Mutating a nanobody against a Mangrovibacter phragmitis AMP-binding protein

The target is an AMP-binding protein from Mangrovibacter phragmitis, or possibly one domain of it: MRIIDSQEHDELTQIALFWTASWKYPQWIAVKDSNHEISYGEQRDWMLRIVQFLKDEGVHAGDRFAIEPPPGFGLIASILAVQFIDAAYVPLNRNAPVARNSLILNDSQPRMIINESGHSNFAGFQAKSLYQMLWYLLLRIHY

The starting binder is a nanobody: QVQLQESGGGLVQAGGSLRLSCAASGNTSSIYGMGWYRQAPGKEREFVAAIKWNGNTGYADSVKGRFTISRDNAKNTVYLQMNSLKPEDTAVYYCASDKPSYWGQGTQVTVSS

Here is the predicted structure of the unmutated complex.
């Protein structure tokens, strides 16, 4: 058995800063858009739902995830979740031509695409729906 | 459900040390972080420290350098090592998980001058 020592220093990474803020200031607004105000605590909860989904899919540190951005807290939660599991994200631009996004995907070889629909227009790559990931724990935990 | 059980509180002289423990039991497989808050009489509950299950820690400025949070994943237990204690650290200390509604009952820490 190994005791995990917490003496690793605070890192100035995005995920390390977010993690601390989510405990320190859980009621402060972290994400604000035209439809939502999401506190740091709430944003952490959304991130962790995605983390649980990814862990159950068997992903590993170092895996890459292409993220097709819808604006708002869901995109931020996806990026934070990928960072939380020590993986990397590859942004796709939904307004770019299919050929350009195909080149990005072929070059990066991500484990999956995260988007709103859960459908991939790119041969050889599977997509997972952002909304299914955000609600994953509710669907799983009620059995 | 998840149950959190704190221990290790007590009375200590200023400059002394205490180690708090929080054991989690029940359905713990989806806990990805745990932490500590404290509440002194007449004050709002404040953040002390938190740990992510794979090592990252965060601290309130008032305790940084004096307190250390750590985790034993095999036992689902977190520890708060509290050194160089000050009377201002007197409070009820609460363990919390990253899930809403999972709080311990609290353990009293009293630091006498």
């Amino acid at each position: 058995m190994r005791i995990i020592d917490s003496q690793e220093h605070d890192e100035l990474t995005q995920i390390a800063l977010f993690w601390t803020a989510s405990w320190k200031y859980p009621q402060w607004i972290a994400v604000k858009d035209s439809n939502h105000e999401i506190s740091y605590g709430e944003q952490r909860d959304w991130m962790l739902r995605i983390v649980q989904f990814l862990k159950d899919e068997g992903v590993h540190a170092g895996d890459r995830f292409a993220i097709e951005p819808p604006p708002g807290f869901g995109l931020i939660a996806s990026i934070l979740a990928v960072q939380f599991i020590d993986a990397a994200y590859v942004p796709l631009n939904r307004n770019a031509p299919v050929a350009r996004n195909s080149l990005i995907l072929n070059d990066s070889q991500p484990r999956m695409i995260i988007n709103e629909s859960g459908h991939s227009n790119f041969a050889g790559f599977q997509a997972k729906s952002l909304y299914q990931m955000l609600w994953y724990l509710l669907l799983r935990i009620h059995y | 459900q998840v149950q959190l059980q704190e221990s290790g509180g007590g009375l200590v002289q200023a400059g002394g040390s205490l180690r708090l423990s929080c054991a989690a039991s029940g359905n713990t497989s989806s806990i990805y972080g745990m932490g500590w808050y404290r509440q002194a009489p007449g004050k709002e509950r404040e953040f002390v420290a938190a740990i992510k299950w794979n090592g990252n820690t965060g601290y309130a400025d008032s305790v940084k350098g004096r307190f250390t949070i750590s985790r034993d994943n095999a036992k689902n237990t977190v520890y708060l090592q509290m050194n160089s204690l000050k009377p201002e650290d007197t409070a009820v200390y609460y363990c919390a998980s990253d899930k809403p509604s999972y709080w311990g009952q609290g353990t009293q820490v009293t630091v006498s001058s």

All structures and binding outcomes here are computed predictions, and none comes from an experiment.

The first trial makes the mutation Gly55Lys in CDR2, and the binder is expected to bind about as tightly as the reference, meaning the best design so far. Glycine has no lasting contact, whereas lysine forms a salt bridge with target Asp86, and binder Asn56 settles against target Ala16. The charge pair may only repay the cost of shedding water. The starting design remains the reference.

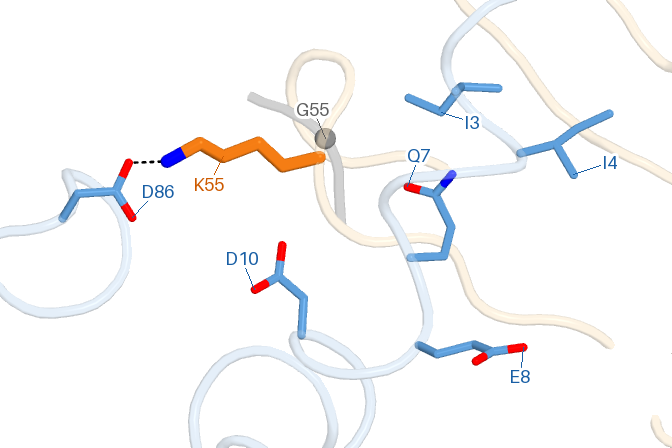
Gly55Lys near target Asp86, Glu8 and Asp10, with the old side chain gray, the new one orange and target residues blue. Each close-up shows one of several predicted models, with close polar atoms joined by dashes; only those that persist from model to model count as bonds in the text.

Due to Gly33Asp in CDR1, the predicted interaction is severely undermined. Glycine grazes target Trp19 and Trp23, and with aspartate the binder cannot be placed reliably. A charged side chain probably fits poorly so close to these aromatic rings, and Gly33 stays.

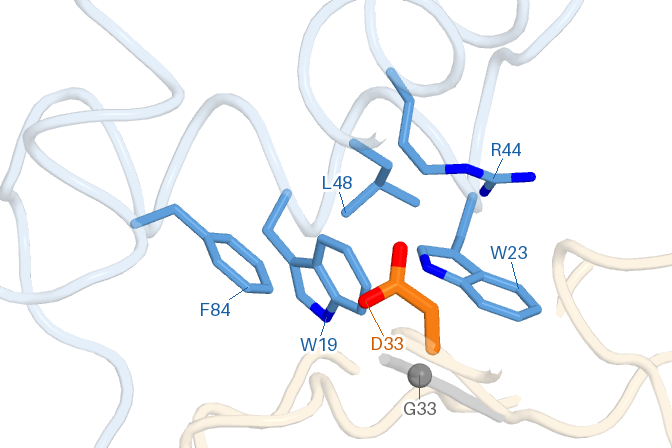
Gly33Asp laid onto the reference pose, with target Trp19, Trp23, Arg44, Leu48 and Phe84.

Ser29Tyr in CDR1 gives a binder predicted to be better than the reference. Serine only just reaches target Gln52. Tyrosine rests against that residue and hydrogen bonds to both it and target Asp56, while binder Ser30 gains a hydrogen bond to the same glutamine. The longer reach and polar tip seem to suit this polar patch, and the mutation is carried forward.

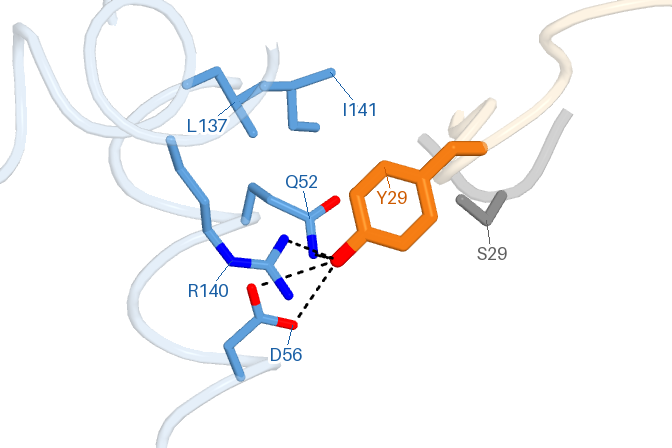
Ser29Tyr with target Gln52, Asp56, Leu137, Arg140 and Ile141.

Swap in Ala50Val/Tyr59Met, both in CDR2, and the modelled binder ends up far weaker. In the reference, Ala50 lies against target Trp23 and Tyr59 skims target Thr20, but the variant has no dependable binding position. Valine may crowd the tryptophan, although the effects of the two mutations cannot be separated. Neither is kept.

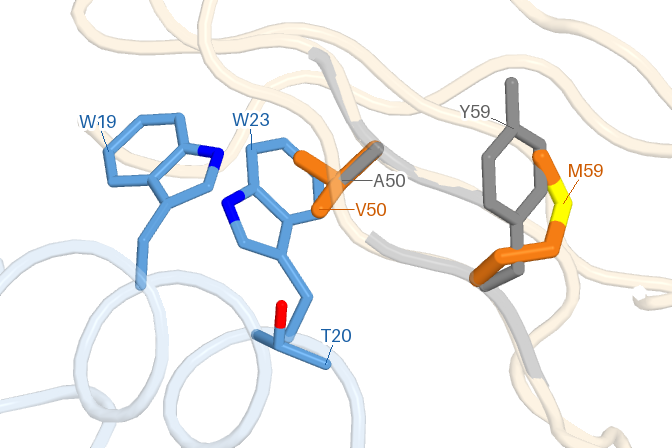
Ala50Val/Tyr59Met laid onto the reference pose, with target Trp19, Thr20 and Trp23.

The binder bearing Lys99Tyr/Pro100Leu in CDR3 is predicted to outperform the reference. Neither old residue holds a steady contact. Tyr99 lies against target Asp45, Leu48, Arg49 and Leu137 and hydrogen bonds to Arg49, while the backbone of Leu100 hydrogen bonds to target Asp45. Binder Asp98 gains packing and a backbone hydrogen bond with target Arg44, though binder Asn54 loses its bond to target Asp86.

An aromatic ring plausibly suits this mix of leucines and charged residues better than lysine does, and replacing proline frees a backbone amide for hydrogen bonding. The credit belongs to the pair, and both join the reference.

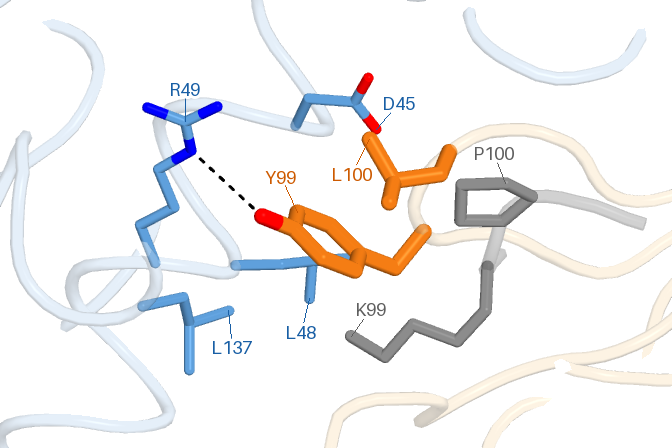
Lys99Tyr/Pro100Leu with target Asp45, Leu48, Arg49 and Leu137.

With Ser97Lys in CDR3, the binder is expected to bind far less tightly. Serine makes glancing contact with target Trp23 and Arg44, and the lysine variant yields no trustworthy complex. A long, positive side chain may lack room here or be repelled by the arginine. Ser97 stays.

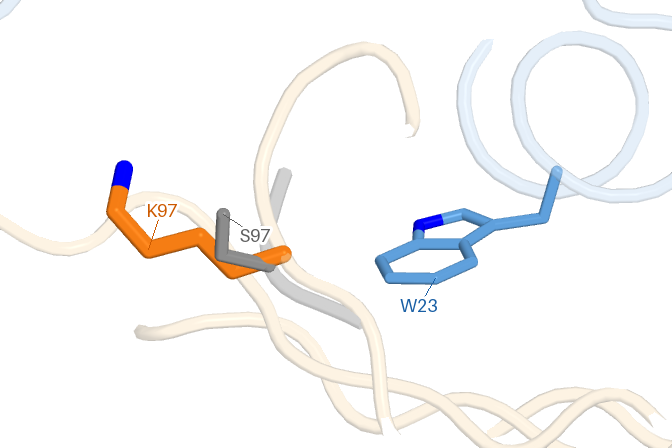
Ser97Lys laid onto the reference pose, beside target Trp23.

Due to Tyr32Met/Asp98Phe, in CDR1 and CDR3, the computed interaction is greatly weakened. Binder Tyr32 contacts target Leu48, Val51, Gln52, Lys55 and Phe84 and hydrogen bonds to Gln52. Binder Asp98 meets target Trp19, Arg44 and Leu48, with its backbone bonded to Arg44. The variant has no reliable placement, so either mutation, or both, could be responsible. The pair is dropped.

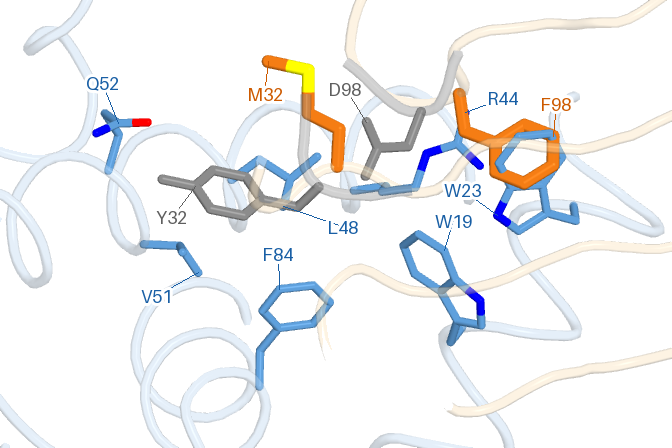
Tyr32Met/Asp98Phe laid onto the reference pose, with target residues including Trp19, Arg44, Leu48 and Gln52.

Ala96Val in CDR3 gives a binder predicted to be far poorer than the reference. Alanine brushes target Trp23, and with valine no convincing complex emerges. The contacts do not explain so large an effect from a small hydrophobic addition, and the reference is unchanged.

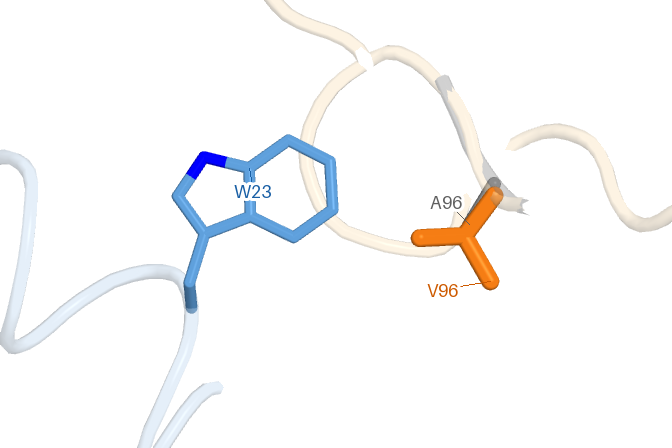
Ala96Val laid onto the reference pose, beside target Trp23.

Swap in Ser101Asp in CDR3 and the modelled binder ends up weaker. Serine lightly touches target Arg44, but aspartate forms no salt bridge there, nor any steady contact. Binder Tyr99 also loses its packing against target Asp45 and Arg49 and its hydrogen bond to Arg49. The added charge seems to unsettle the loop, so a nearby opposite charge is no guarantee of a gain. Ser101 stays.

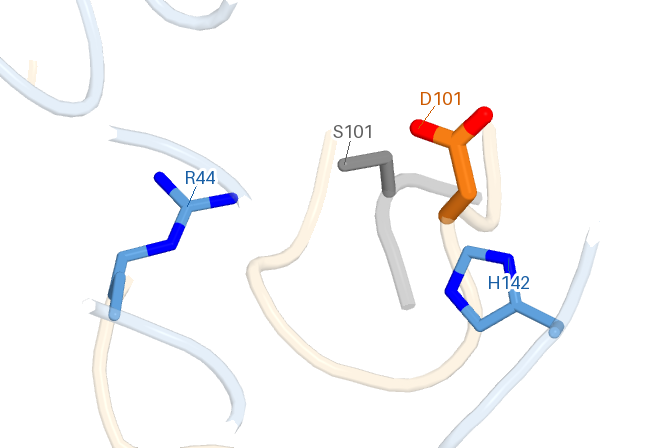
Ser101Asp with target Arg44 and His142.

The binder bearing Ala96His/Ser97Tyr in CDR3 is predicted to fall far short of the reference. Both original residues are small and just reach target Trp23, with Ser97 also near target Arg44. With two rings in their place, the binder's position becomes uncertain. Crowding is a plausible cause, though it cannot be pinned on either mutation, and both are discarded.

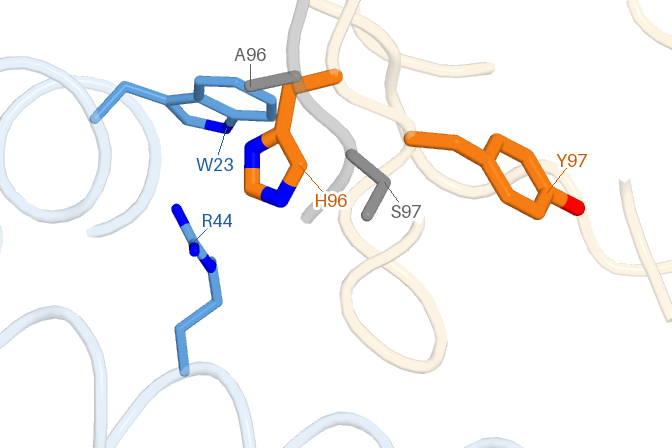
Ala96His/Ser97Tyr with target Trp23 and Arg44.

With Leu100Ile in CDR3, the binder is expected to bind much less tightly. The backbone hydrogen bond to target Asp45 disappears, leaving isoleucine without a stable contact, and binder Tyr99 loses its hydrogen bond to target Arg49. Isoleucine branches closer to the backbone than leucine, which may shift the loop enough to break both bonds. Leu100 stays.

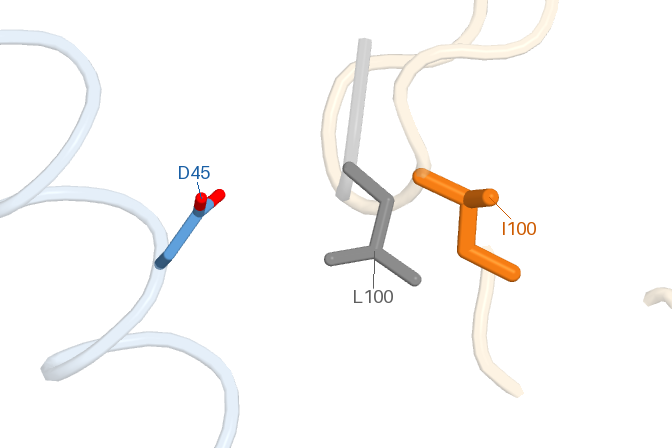
Leu100Ile beside target Asp45.

Due to Gly58Tyr in CDR2, the predicted interaction is undermined. Glycine scarcely meets target Thr20, while tyrosine lies against both Trp19 and Thr20. Binder Ser30 also gains a backbone hydrogen bond to target Gln52, and binder Leu100 reaches target Gly41.

However, binder Tyr29 loses a hydrogen bond it has in the reference to target Arg140, and binder Tyr32 loses its bond to target Gln52 and its contact with target Lys55. Binder Lys64 also comes close to the like charge of target Lys24. The large ring may win its local contacts by displacing the rest of the binder, and it is not kept.

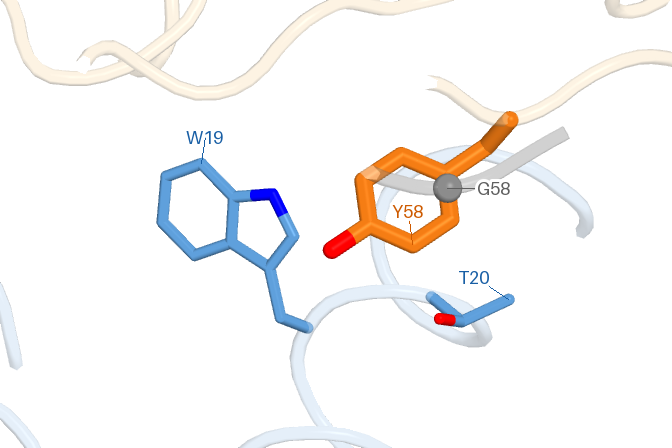
Gly58Tyr with target Trp19 and Thr20.

Tyr32Gly in CDR1 gives a binder predicted to be better than the reference. The broad packing of tyrosine and its hydrogen bond to target Gln52 give way to faint contacts with target Trp19, Leu48, Lys55 and Phe84. Binder Ile31 now settles on target Leu48 and Val51. Binder Tyr29 meets target Ile141, giving up its packing on Gln52 and its bond to Arg140, and binder Asp98 loses its packing on target Arg44.

Removing the ring apparently lets the loop rearrange so that a neighbour covers the hydrophobic patch. A residue with many contacts can therefore still be worth replacing. Gly32 enters the reference.

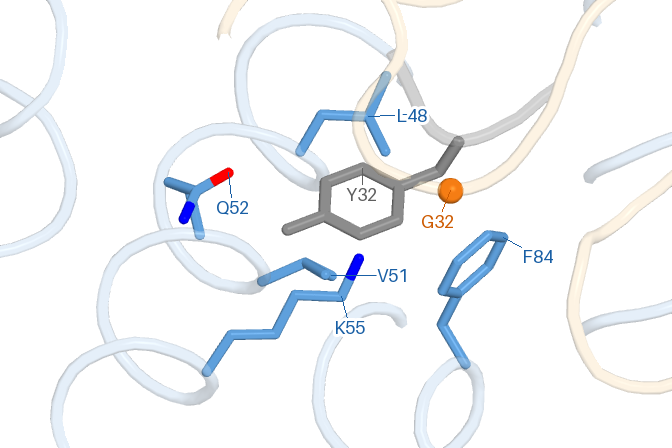
Tyr32Gly with target Leu48, Val51, Gln52, Lys55 and Phe84.

Swap in Gly58Pro/Ala96Val, in CDR2 and CDR3, and the modelled binder ends up stronger. Marginal contacts become packing at both sites, with Pro58 against target Trp19 and Thr20 and Val96 against target Trp23. Proline reaches the same residues as tyrosine does at this position, perhaps with too little bulk to displace the binder.

Ala96Val alone fares very badly in the earlier reference, so its effect seems to depend on Pro58, Gly32 or both. Whether valine now helps or is merely tolerated is unresolved. Both mutations are carried forward.

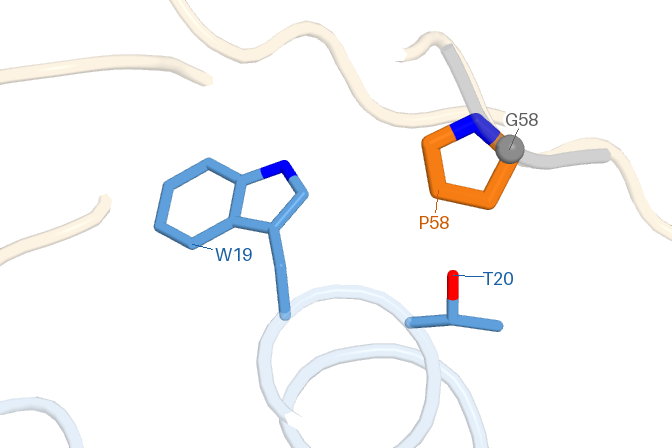
Gly58Pro with target Trp19 and Thr20.

The binder bearing Tyr29Ala in CDR1 is predicted to perform much like the reference. Alanine loses the tyrosine's contact with target Ile141, and binder Tyr99 also parts from that residue. Tyr29 may matter less now that its earlier hydrogen bonds are gone. With no gain from the change, it stays.

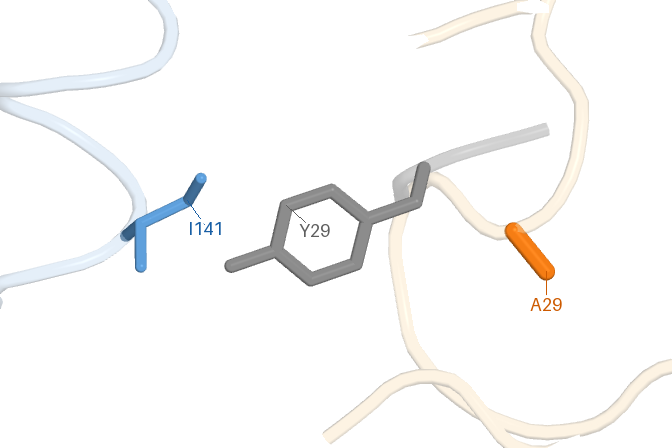
Tyr29Ala beside target Ile141.

With Gly35Ser in CDR1, the binder is expected to bind far less tightly. Glycine sits at the edge of contact with target Trp23, and the serine variant cannot be positioned with confidence. Even a small side chain may be too much beside this ring, so Gly35 stays.

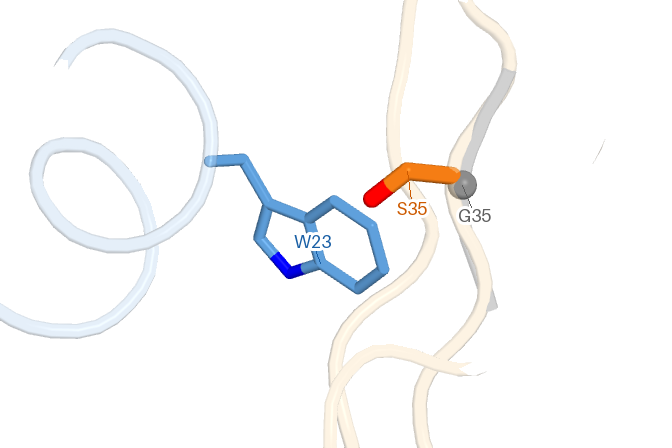
Gly35Ser laid onto the reference pose, beside target Trp23.

The best design carries Ser29Tyr/Tyr32Gly/Gly58Pro/Ala96Val/Lys99Tyr/Pro100Leu. Its interface is modelled with confidence, and it is predicted to bind far better than the starting nanobody.

Its sequence is: QVQLQESGGGLVQAGGSLRLSCAASGNTYSIGGMGWYRQAPGKEREFVAAIKWNGNTPYADSVKGRFTISRDNAKNTVYLQMNSLKPEDTAVYYCVSDYLSYWGQGTQVTVSS

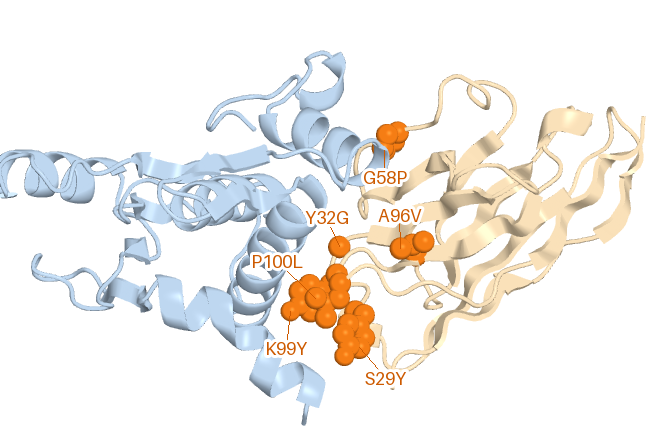
The final complex, with the target pale blue, the binder pale orange and side chains that differ from the start as orange spheres.

The predictions favor a binder that fits closely around target Trp19 and Trp23. Binder framework residues Tyr37 and Phe47 join Ala50, Val96 and Asp98 around Trp23, with Tyr37 also hydrogen bonding to its backbone. Binder Lys52, Asp98 and the compact Pro58 cover Trp19, and Lys52 also holds target Phe84. Small residues are preferred at binder positions 33, 35 and 97, while valine at 96 is accepted only alongside other changes.

They also favor hydrophobic cover for target Leu48, Val51 and Leu137. This comes from binder Ile31, with glycine beside it at 32, and from Tyr99, which adds a hydrogen bond to target Arg49. Leucine at binder position 100 and serine at 101 support the loop's hydrogen bonds to target Asp45 and Arg44, whereas position 29 accepts either tyrosine or alanine in the final setting.

The changes to avoid, by these predictions, are added bulk or charge at binder positions 33, 35 and 97, a large ring at 58, branching next to the backbone at 100, and a negative charge at 101.